# Shaping a minibinder against a Streptomyces PKD domain-containing protein

The target is a PKD domain-containing protein from Streptomyces, and the sequence used here may be just one domain of it. The site of interest is made mostly of β-strands, with a few loop residues, and mixes hydrophobic, polar and charged side chains.

Target sequence: MCAGRPAAPRARSALHAPARSAAATDPSSRALLNVPTEAQTGGPVRLSATVDGEQPPGGYRYRRHFGDGTQLETSEATTTHVFDREGPCLPRLVMTGQDGRQVLTEAAEAVTVD

Starting binder, 70 residues: MKKKIKKYGDNKVLSIEFDDGKLKARLLELDENGKPIPESDNALGAVSEEESDSFIKFAEKAAEEFFKNQ

Predicted structure:
Amino acid sequence: MCAGRPAAPRARSALHAPARSAAATDPSSRALLNVPTEAQTGGPVRLSATVDGEQPPGGYRYRRHFGDGTQLETSEATTTHVFDREGPCLPRLVMTGQDGRQVLTEAAEAVTVD
Amino acid sequence: MKKKIKKYGDNKVLSIEFDDGKLKARLLELDENGKPIPESDNALGAVSEEESDSFIKFAEKAAEEFFKNQ
């Protein structure tokens, strides 16, 4: 199924931030957000991102939404976070290049915080 | 599809397994006896069966970066 989400964003379509398609087929960049499956409240955990595809000059800025209501912007693909509430937290990541390119990704599994 | 294991050094592995209709990748470390260390388990990603070839290559890149940066 591809017709309803024209994967040809030749319009340099960052301007369009509207399309939240279920299948991200943009070949210019993709990301995986590596997260631990369990964490303890008060315990530091490490989260990292991997980018597939060519990086823009200057790399990305990483805006991290940890799923516990907090967020952090970093310049590196790896960060440490402390969760202060129990329950599932689903991290999300927005990477923004200096050219305005954005890559959005979501962890494959929520972190189960105990 | 069955389970696939790729090693990265002595004790670090990328595990790719088909589960619940999806191909799932995990990063984990093995102890001296070759058994998974439970606290080392990281969820890396999951995709439908149709995208398996591209996902496996992407997961291998992620494993290399993760284990190299330590």

Every structure and every change in binding described here is computed by a model that evaluates predicted interfaces, and none is measured. Each mutant is built on the best design so far and compared with it. We begin with a binder that the model cannot place on the target with confidence.

## Ala43→Trp

If we make Ala43→Trp, does the binder lose grip on the target? Yes, its predicted grip loosens.

Position 43 lies in the binder's fourth strand, where this substitution trades a methyl group for a bulky indole. Neither version settles into a reliable pose, so there are no contacts to explain the decline. We keep the starting design.

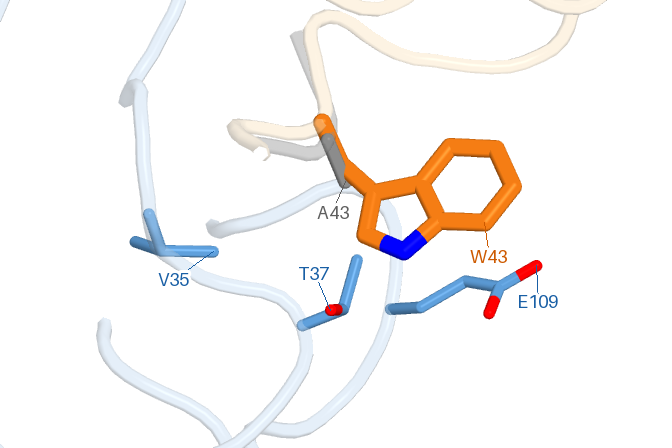
Ala43→Trp near target Val35, Thr37 and Glu109, with the old side chain gray, the new one orange and target residues blue. Dashes in these pictures mark polar contacts in a single prediction; some don't hold up in repeat predictions, and the text doesn't count them.

## Ala43→Ser + Gly45→Leu

Can we order Ala43→Ser + Gly45→Leu without worrying about losing binding? No, binding is predicted to drop.

The fourth strand acquires a hydroxyl at one position and a branched hydrocarbon at another, yet the binder's placement remains uncertain. We cannot tell which substitution does the harm, and we keep neither.

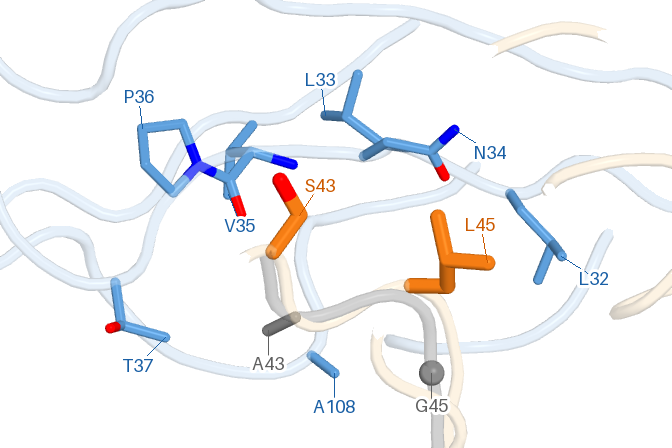
Ala43→Ser + Gly45→Leu beside target Leu32 through Thr37 and Ala108.

## Asn42→Tyr

Which better describes the Asn42→Tyr mutant, a stronger binder or a weaker one? A stronger one, by prediction.

With asparagine at this fourth-strand position, the pose was unresolved. Now the tyrosine rests against target Asn34, Val35, Pro36 and Arg46, and hydrogen-bonds to the backbone of that arginine. A broad ring with a polar tip plausibly suits this patch, covering the proline and its neighbours while reaching a backbone partner. This becomes the best design so far.

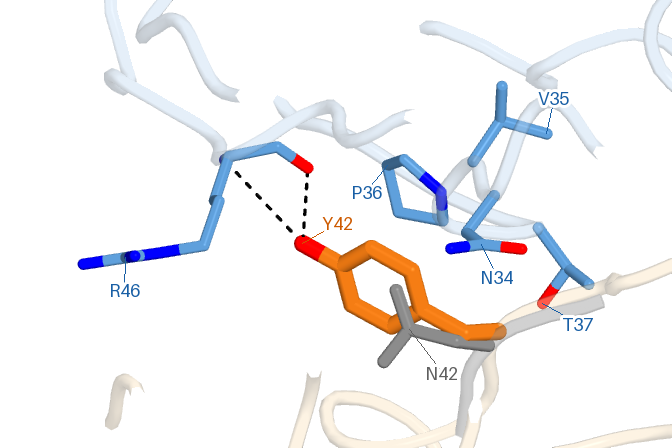
Asn42→Tyr with target Asn34, Val35, Pro36, Thr37 and Arg46.

## Ala43→Arg

Would Ala43→Arg make the binder better? Probably not; it looks worse in the model.

Binder Ala43 forms a backbone-to-backbone hydrogen bond with target Val35, as paired strands do, and touches target Glu109. Arginine might seem a natural partner for that glutamate, but the model loses confidence in the pose. Perhaps a long, charged side chain fits poorly where the strands meet. Alanine stays.

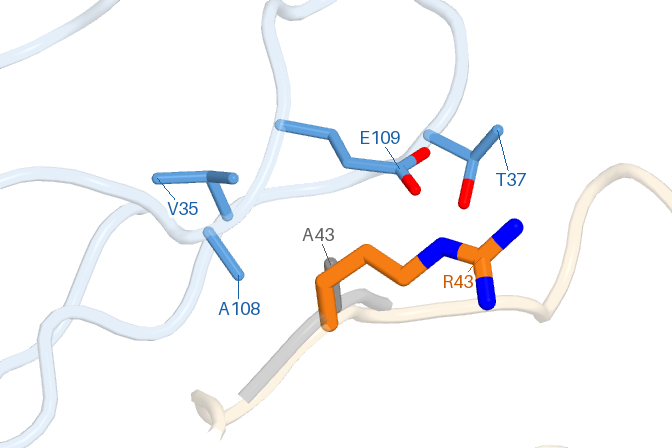
Ala43→Arg near target Val35, Thr37, Ala108 and Glu109.

## Ala43→Lys + Ala62→Ile

Is Ala43→Lys + Ala62→Ile beneficial, detrimental or neutral? The prediction is strongly detrimental.

Both alanines touch the target: Ala43 at Val35 and Glu109, and Ala62, in the binder's helix, at Thr50. With both enlarged, no dependable pose remains. Lysine may share arginine's difficulty, and isoleucine may crowd the threonine, but this mutant cannot separate those possibilities. We discard it.

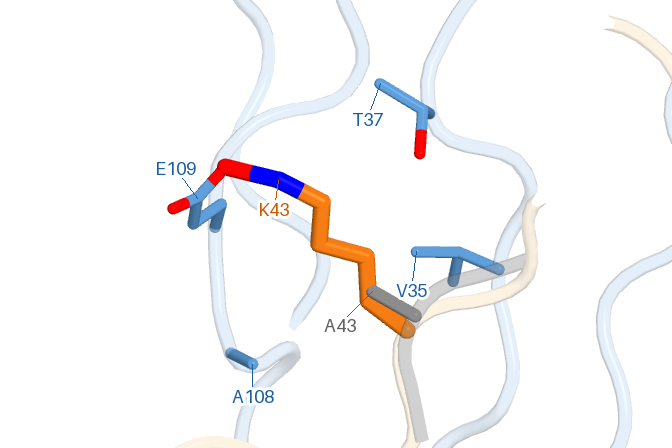
Ala43→Lys near target Val35, Thr37, Ala108 and Glu109.

## Tyr42→Gln + Phe58→Asn

Does Tyr42→Gln + Phe58→Asn cost the binder its grip? Yes, the modelled grip loosens sharply.

Binder Tyr42 covers the patch around target Pro36, while Phe58, on the helix, lies across target Arg30, Ala31, Leu32, Thr50, Val51 and Asp52. Once both rings become amides, the binder can no longer be placed reliably. The loss of so much nonpolar surface is a likely cause, though we cannot divide the blame. Both rings stay.

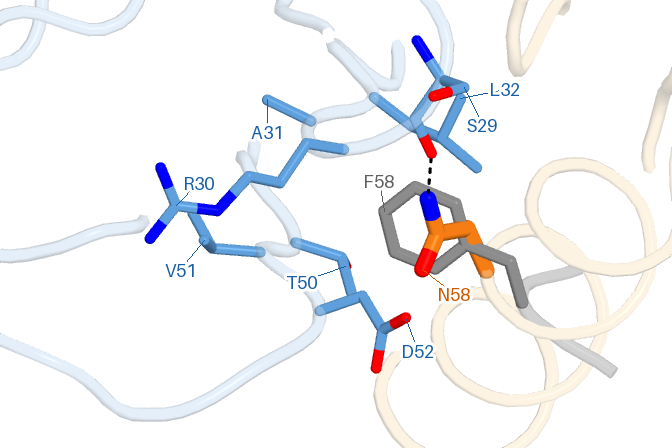
Phe58→Asn among target Arg30, Ala31, Leu32, Thr50, Val51 and Asp52.

## Ala43→Val

Is Ala43→Val safe to order, as far as binding goes? Yes, binding is expected to hold steady.

Valine preserves the backbone hydrogen bond to target Val35 and the contact with Glu109. Binder Lys24 also gains a salt bridge to that glutamate, with no clear net benefit. A compact, nonpolar residue that favors strands appears to be tolerated here. With nothing gained overall, we keep alanine.

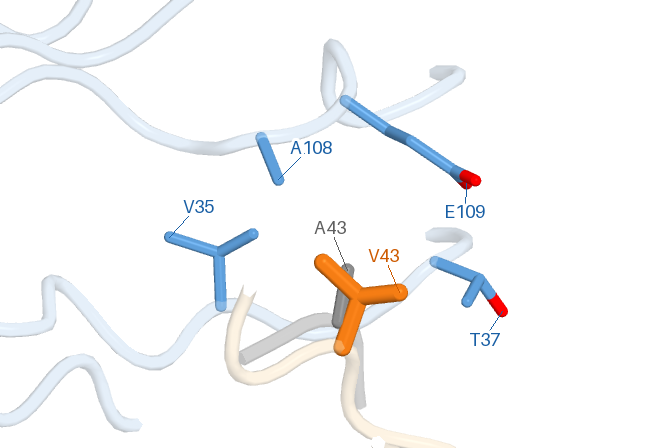
Ala43→Val near target Val35, Thr37, Ala108 and Glu109.

## Asp41→Thr

Is the Asp41→Thr mutant stronger or weaker than the best design so far? It is predicted to be much stronger.

Position 41 sits in the loop leading into the binder's fourth strand. Aspartate and threonine both touch target Thr37 and make the same backbone hydrogen bonds with it. Elsewhere, binder Leu44 gains contact with target Leu32, while Tyr42 loses its contact and hydrogen bond with target Arg46.

These shifts hardly explain so large a gain. Threonine may favor the extended backbone needed for strand pairing, or it may help to remove a negative charge close to target Glu38. We carry Thr41 forward.

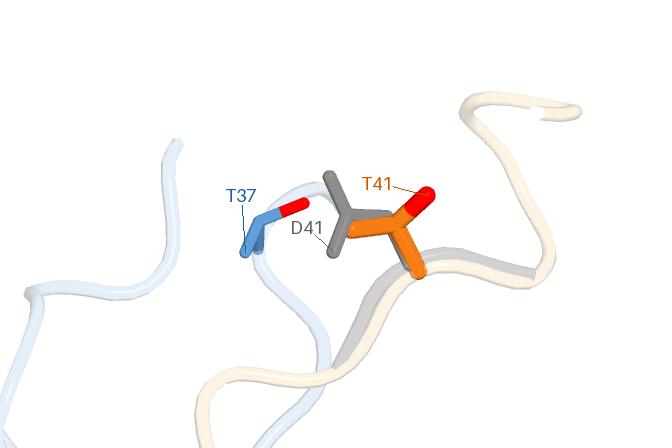
Asp41→Thr beside target Thr37.

## Phe58→Leu + Ala59→Tyr

Does Phe58→Leu + Ala59→Tyr improve the binder? Probably not; predicted binding looks unchanged.

On the helix, Leu58 retains only target Leu32 and Asp52 from phenylalanine's broad footprint. Tyr59 leans firmly on Leu32, which alanine only grazed. Binder Tyr42 recovers its interactions with target Arg46, but Thr41 no longer nestles against Thr37, and Leu44 leaves Leu32. Gains and losses may simply cancel, and the pair is not adopted.

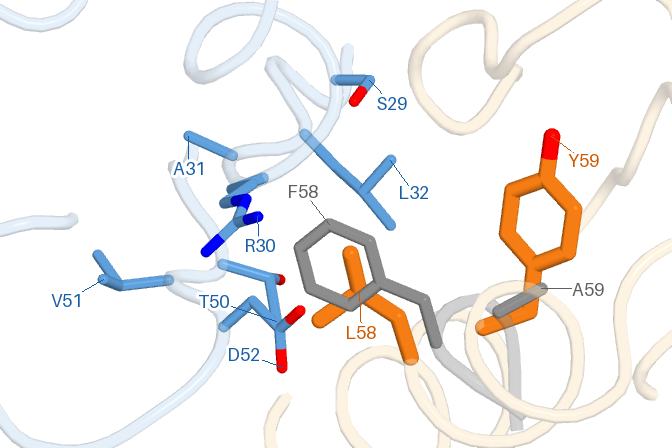
Phe58→Leu + Ala59→Tyr with target Arg30, Leu32, Thr50 and Asp52.

## Phe66→Val

Which label fits Phe66→Val: beneficial, detrimental or neutral? Detrimental, according to the model.

Late in the binder's helix, Phe66 only brushes target Asn34 and Ser48, whereas valine makes firmer contact with Asn34. Binder Pro38 also reaches target Glu38, and Glu65 hydrogen-bonds to target Thr50. However, Ala43 loses its backbone bond to target Val35, and Thr41 and Leu44 lose their close fit against Thr37 and Leu32. The large ring may help hold the binder in a position that lets the strands pair. We keep it.

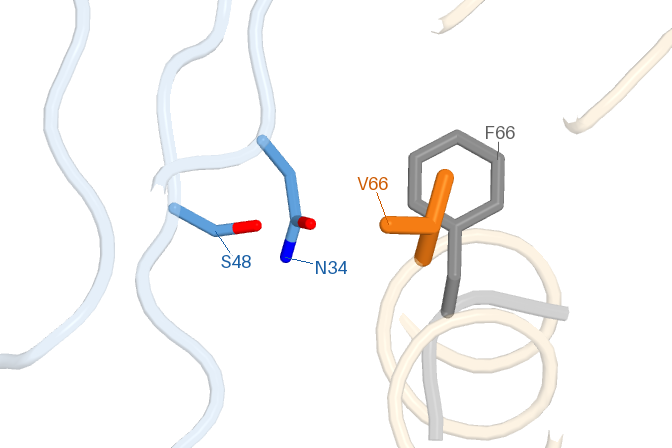
Phe66→Val near target Asn34 and Ser48.

## Ala46→Ile + Phe58→Leu

If we make Ala46→Ile + Phe58→Leu, does the grip slip? No, it is predicted to tighten.

In the binder's fourth strand, Ala46 scarcely reaches target Thr25 and Ala108, while isoleucine sits snugly against Ala108. On the helix, Leu58 keeps phenylalanine's partners except Ala31. Binder Glu51 gains a salt bridge to target Arg30, and Tyr42 regains its contact and hydrogen bond with target Arg46, although Leu44 loses Leu32.

A longer hydrophobic side chain plausibly fills spare room beside Ala108, but neither substitution is tested alone, so the credit belongs to the pair. Both enter the best design so far.

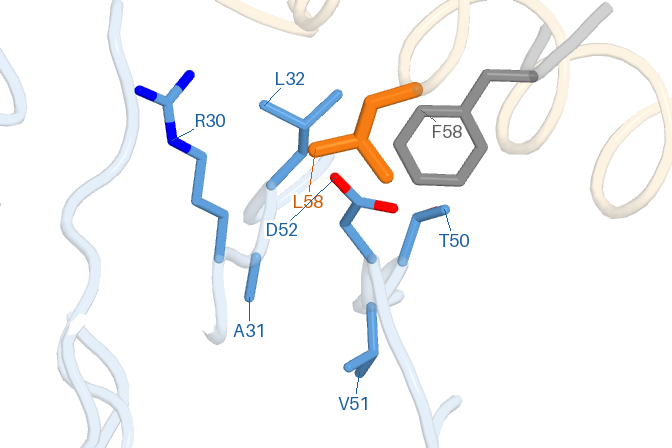
Phe58→Leu among target Arg30, Ala31, Leu32, Thr50, Val51 and Asp52.

## Phe55→Thr + Phe66→Val

Could we order Phe55→Thr + Phe66→Val with no fear for binding? No, the model expects binding to fall.

Both positions are on the helix. Phe55 covers target Leu32, whereas threonine hydrogen-bonds to Arg30 instead. Phe66 now rests on target Arg46, and valine merely skims Asn34 and Ser48. Binder Glu65 and Asn69 gain hydrogen bonds to target Thr50 and Arg46, but Glu51 and Ser54 let go of Arg30, and Leu58 loses Thr50.

The new polar bonds apparently do not repay these losses. Val66 was already unfavorable alone, so the share due to Thr55 is unknown. Both phenylalanines stay.

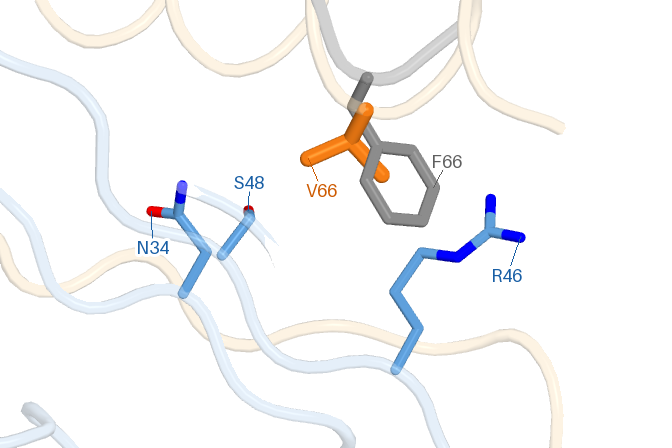
Phe66→Val near target Asn34, Arg46 and Ser48.

## Tyr42→Trp + Lys61→Ile

Does Tyr42→Trp + Lys61→Ile give a stronger binder or a weaker one? A far weaker one, by prediction.

Tryptophan covers the same target residues as tyrosine but drops the hydrogen bond to the backbone of Arg46. On the helix, isoleucine still touches target Thr50 but cannot make lysine's hydrogen bond to the backbone of Val51. Binder Ser54 also loses its bond to target Arg30. Since the packing partners survive, the missing polar links are a reasonable suspect, though neither substitution is isolated. We reject the pair.

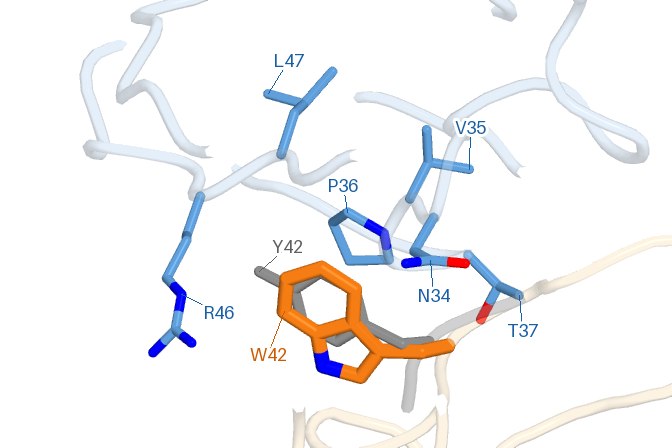
Tyr42→Trp with target Asn34, Val35, Pro36 and Arg46.

## Lys68→Ala

Would Lys68→Ala make a better binder? Probably not; computed binding is about the same.

This position lies near the end of the binder's helix, and neither side chain contacts the target consistently. That fits the lack of effect, and lysine remains.

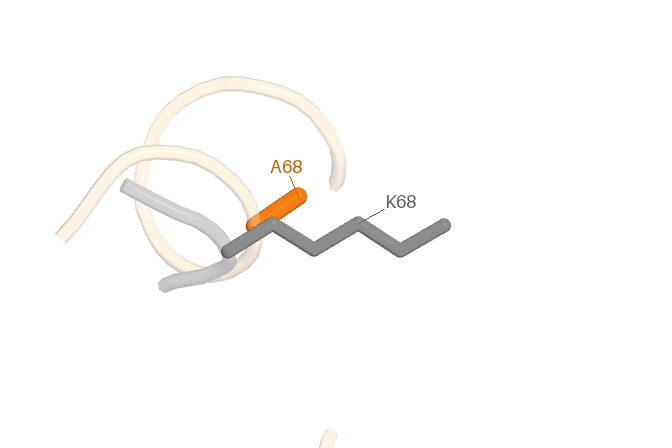
Lys68→Ala, with no target residue close enough to be drawn.

## Ala43→Asn

Should we call Ala43→Asn beneficial, detrimental or neutral? In the model, it is severely detrimental.

Asparagine keeps the backbone bond to target Val35 and the contact with Glu109, and adds a hydrogen bond to that glutamate. Binder Lys24 gains a salt bridge to Glu109, and Pro38 a backbone hydrogen bond to target Thr37. The contacts therefore do not explain the result. Asparagine's poor fit to strand geometry, or the cost of burying its amide, might. Alanine stays.

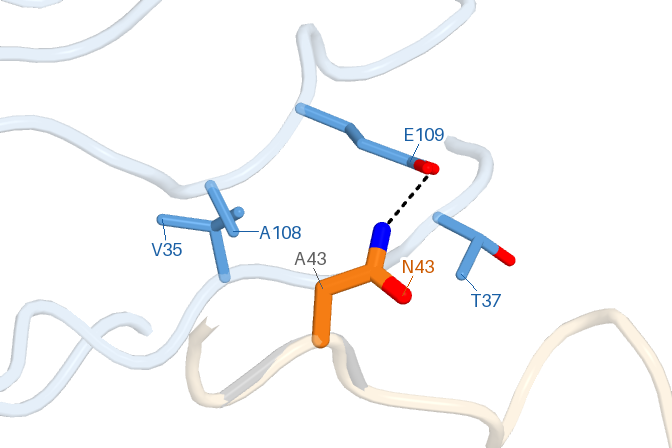
Ala43→Asn near target Val35, Thr37, Ala108 and Glu109.

## Pro38→Asn + Leu44→Gln

Would the Pro38→Asn + Leu44→Gln mutant lose its hold on the target? Yes, its predicted hold weakens greatly.

Binder Pro38, in a loop, makes only glancing contact with target Thr37 and Glu38, while Leu44, in the fourth strand, lies against target Asn34. With both replaced, the pose becomes uncertain. The loop may lose rigidity, the strand may miss its hydrophobic side chain, or both. Neither substitution is kept.

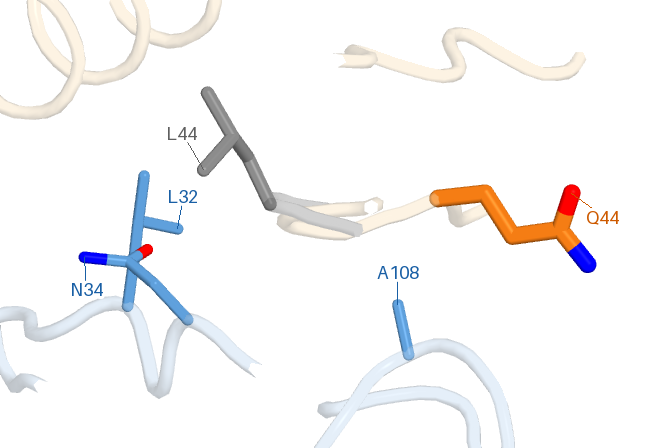
Leu44→Gln, laid onto the earlier design's pose, near target Leu32, Asn34 and Ala108.

## What does this target want from a binder?

The best design overall carries Asp41→Thr + Asn42→Tyr + Ala46→Ile + Phe58→Leu. It has a confidently modelled interface and is predicted to bind far better than the start.

Final sequence: MKKKIKKYGDNKVLSIEFDDGKLKARLLELDENGKPIPESTYALGIVSEEESDSFIKLAEKAAEEFFKNQ

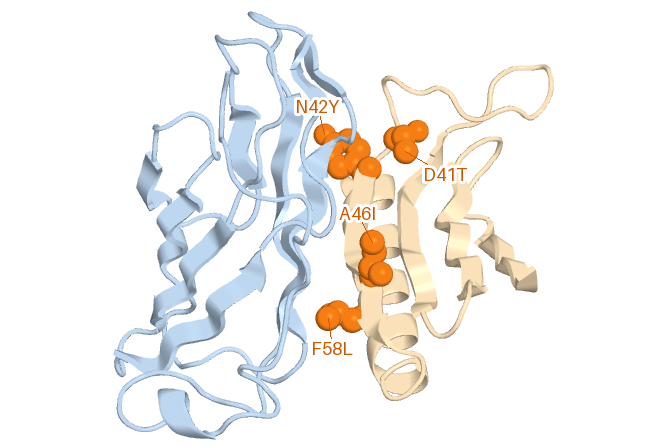
The whole final complex, with the target pale blue, the binder pale orange and side chains that differ from the start shown as orange spheres.

The predictions favor a binder strand that pairs with the target's backbone, through Thr41 at target Thr37 and Ala43 at target Val35. Threonine is much preferred to aspartate at 41, and position 43 suits a small nonpolar residue, alanine or valine. Position 42 does well with tyrosine, which covers target Pro36 and reaches the backbone of Arg46. Hydrophobic Leu44 and Ile46 continue the strand against target Asn34 and Ala108.

On the helix, the favored design offers a largely nonpolar face: Phe55 and Leu58 over target Leu32, Ala62 against Thr50, and Phe66 against Arg46. Polar links surround it, from binder Lys61 to the backbone of target Val51, from Glu51 and Ser54 to target Arg30, and from Arg26 to target Glu109. Position 68 appears to matter little.

The predictions argue against bulky, charged or amide side chains at 43 and against shrinking Phe66 to valine. More tentatively, because the evidence comes from paired substitutions, they discourage making the hydrophobic contact residues polar or giving up the hydrogen bonds of Tyr42 and Lys61.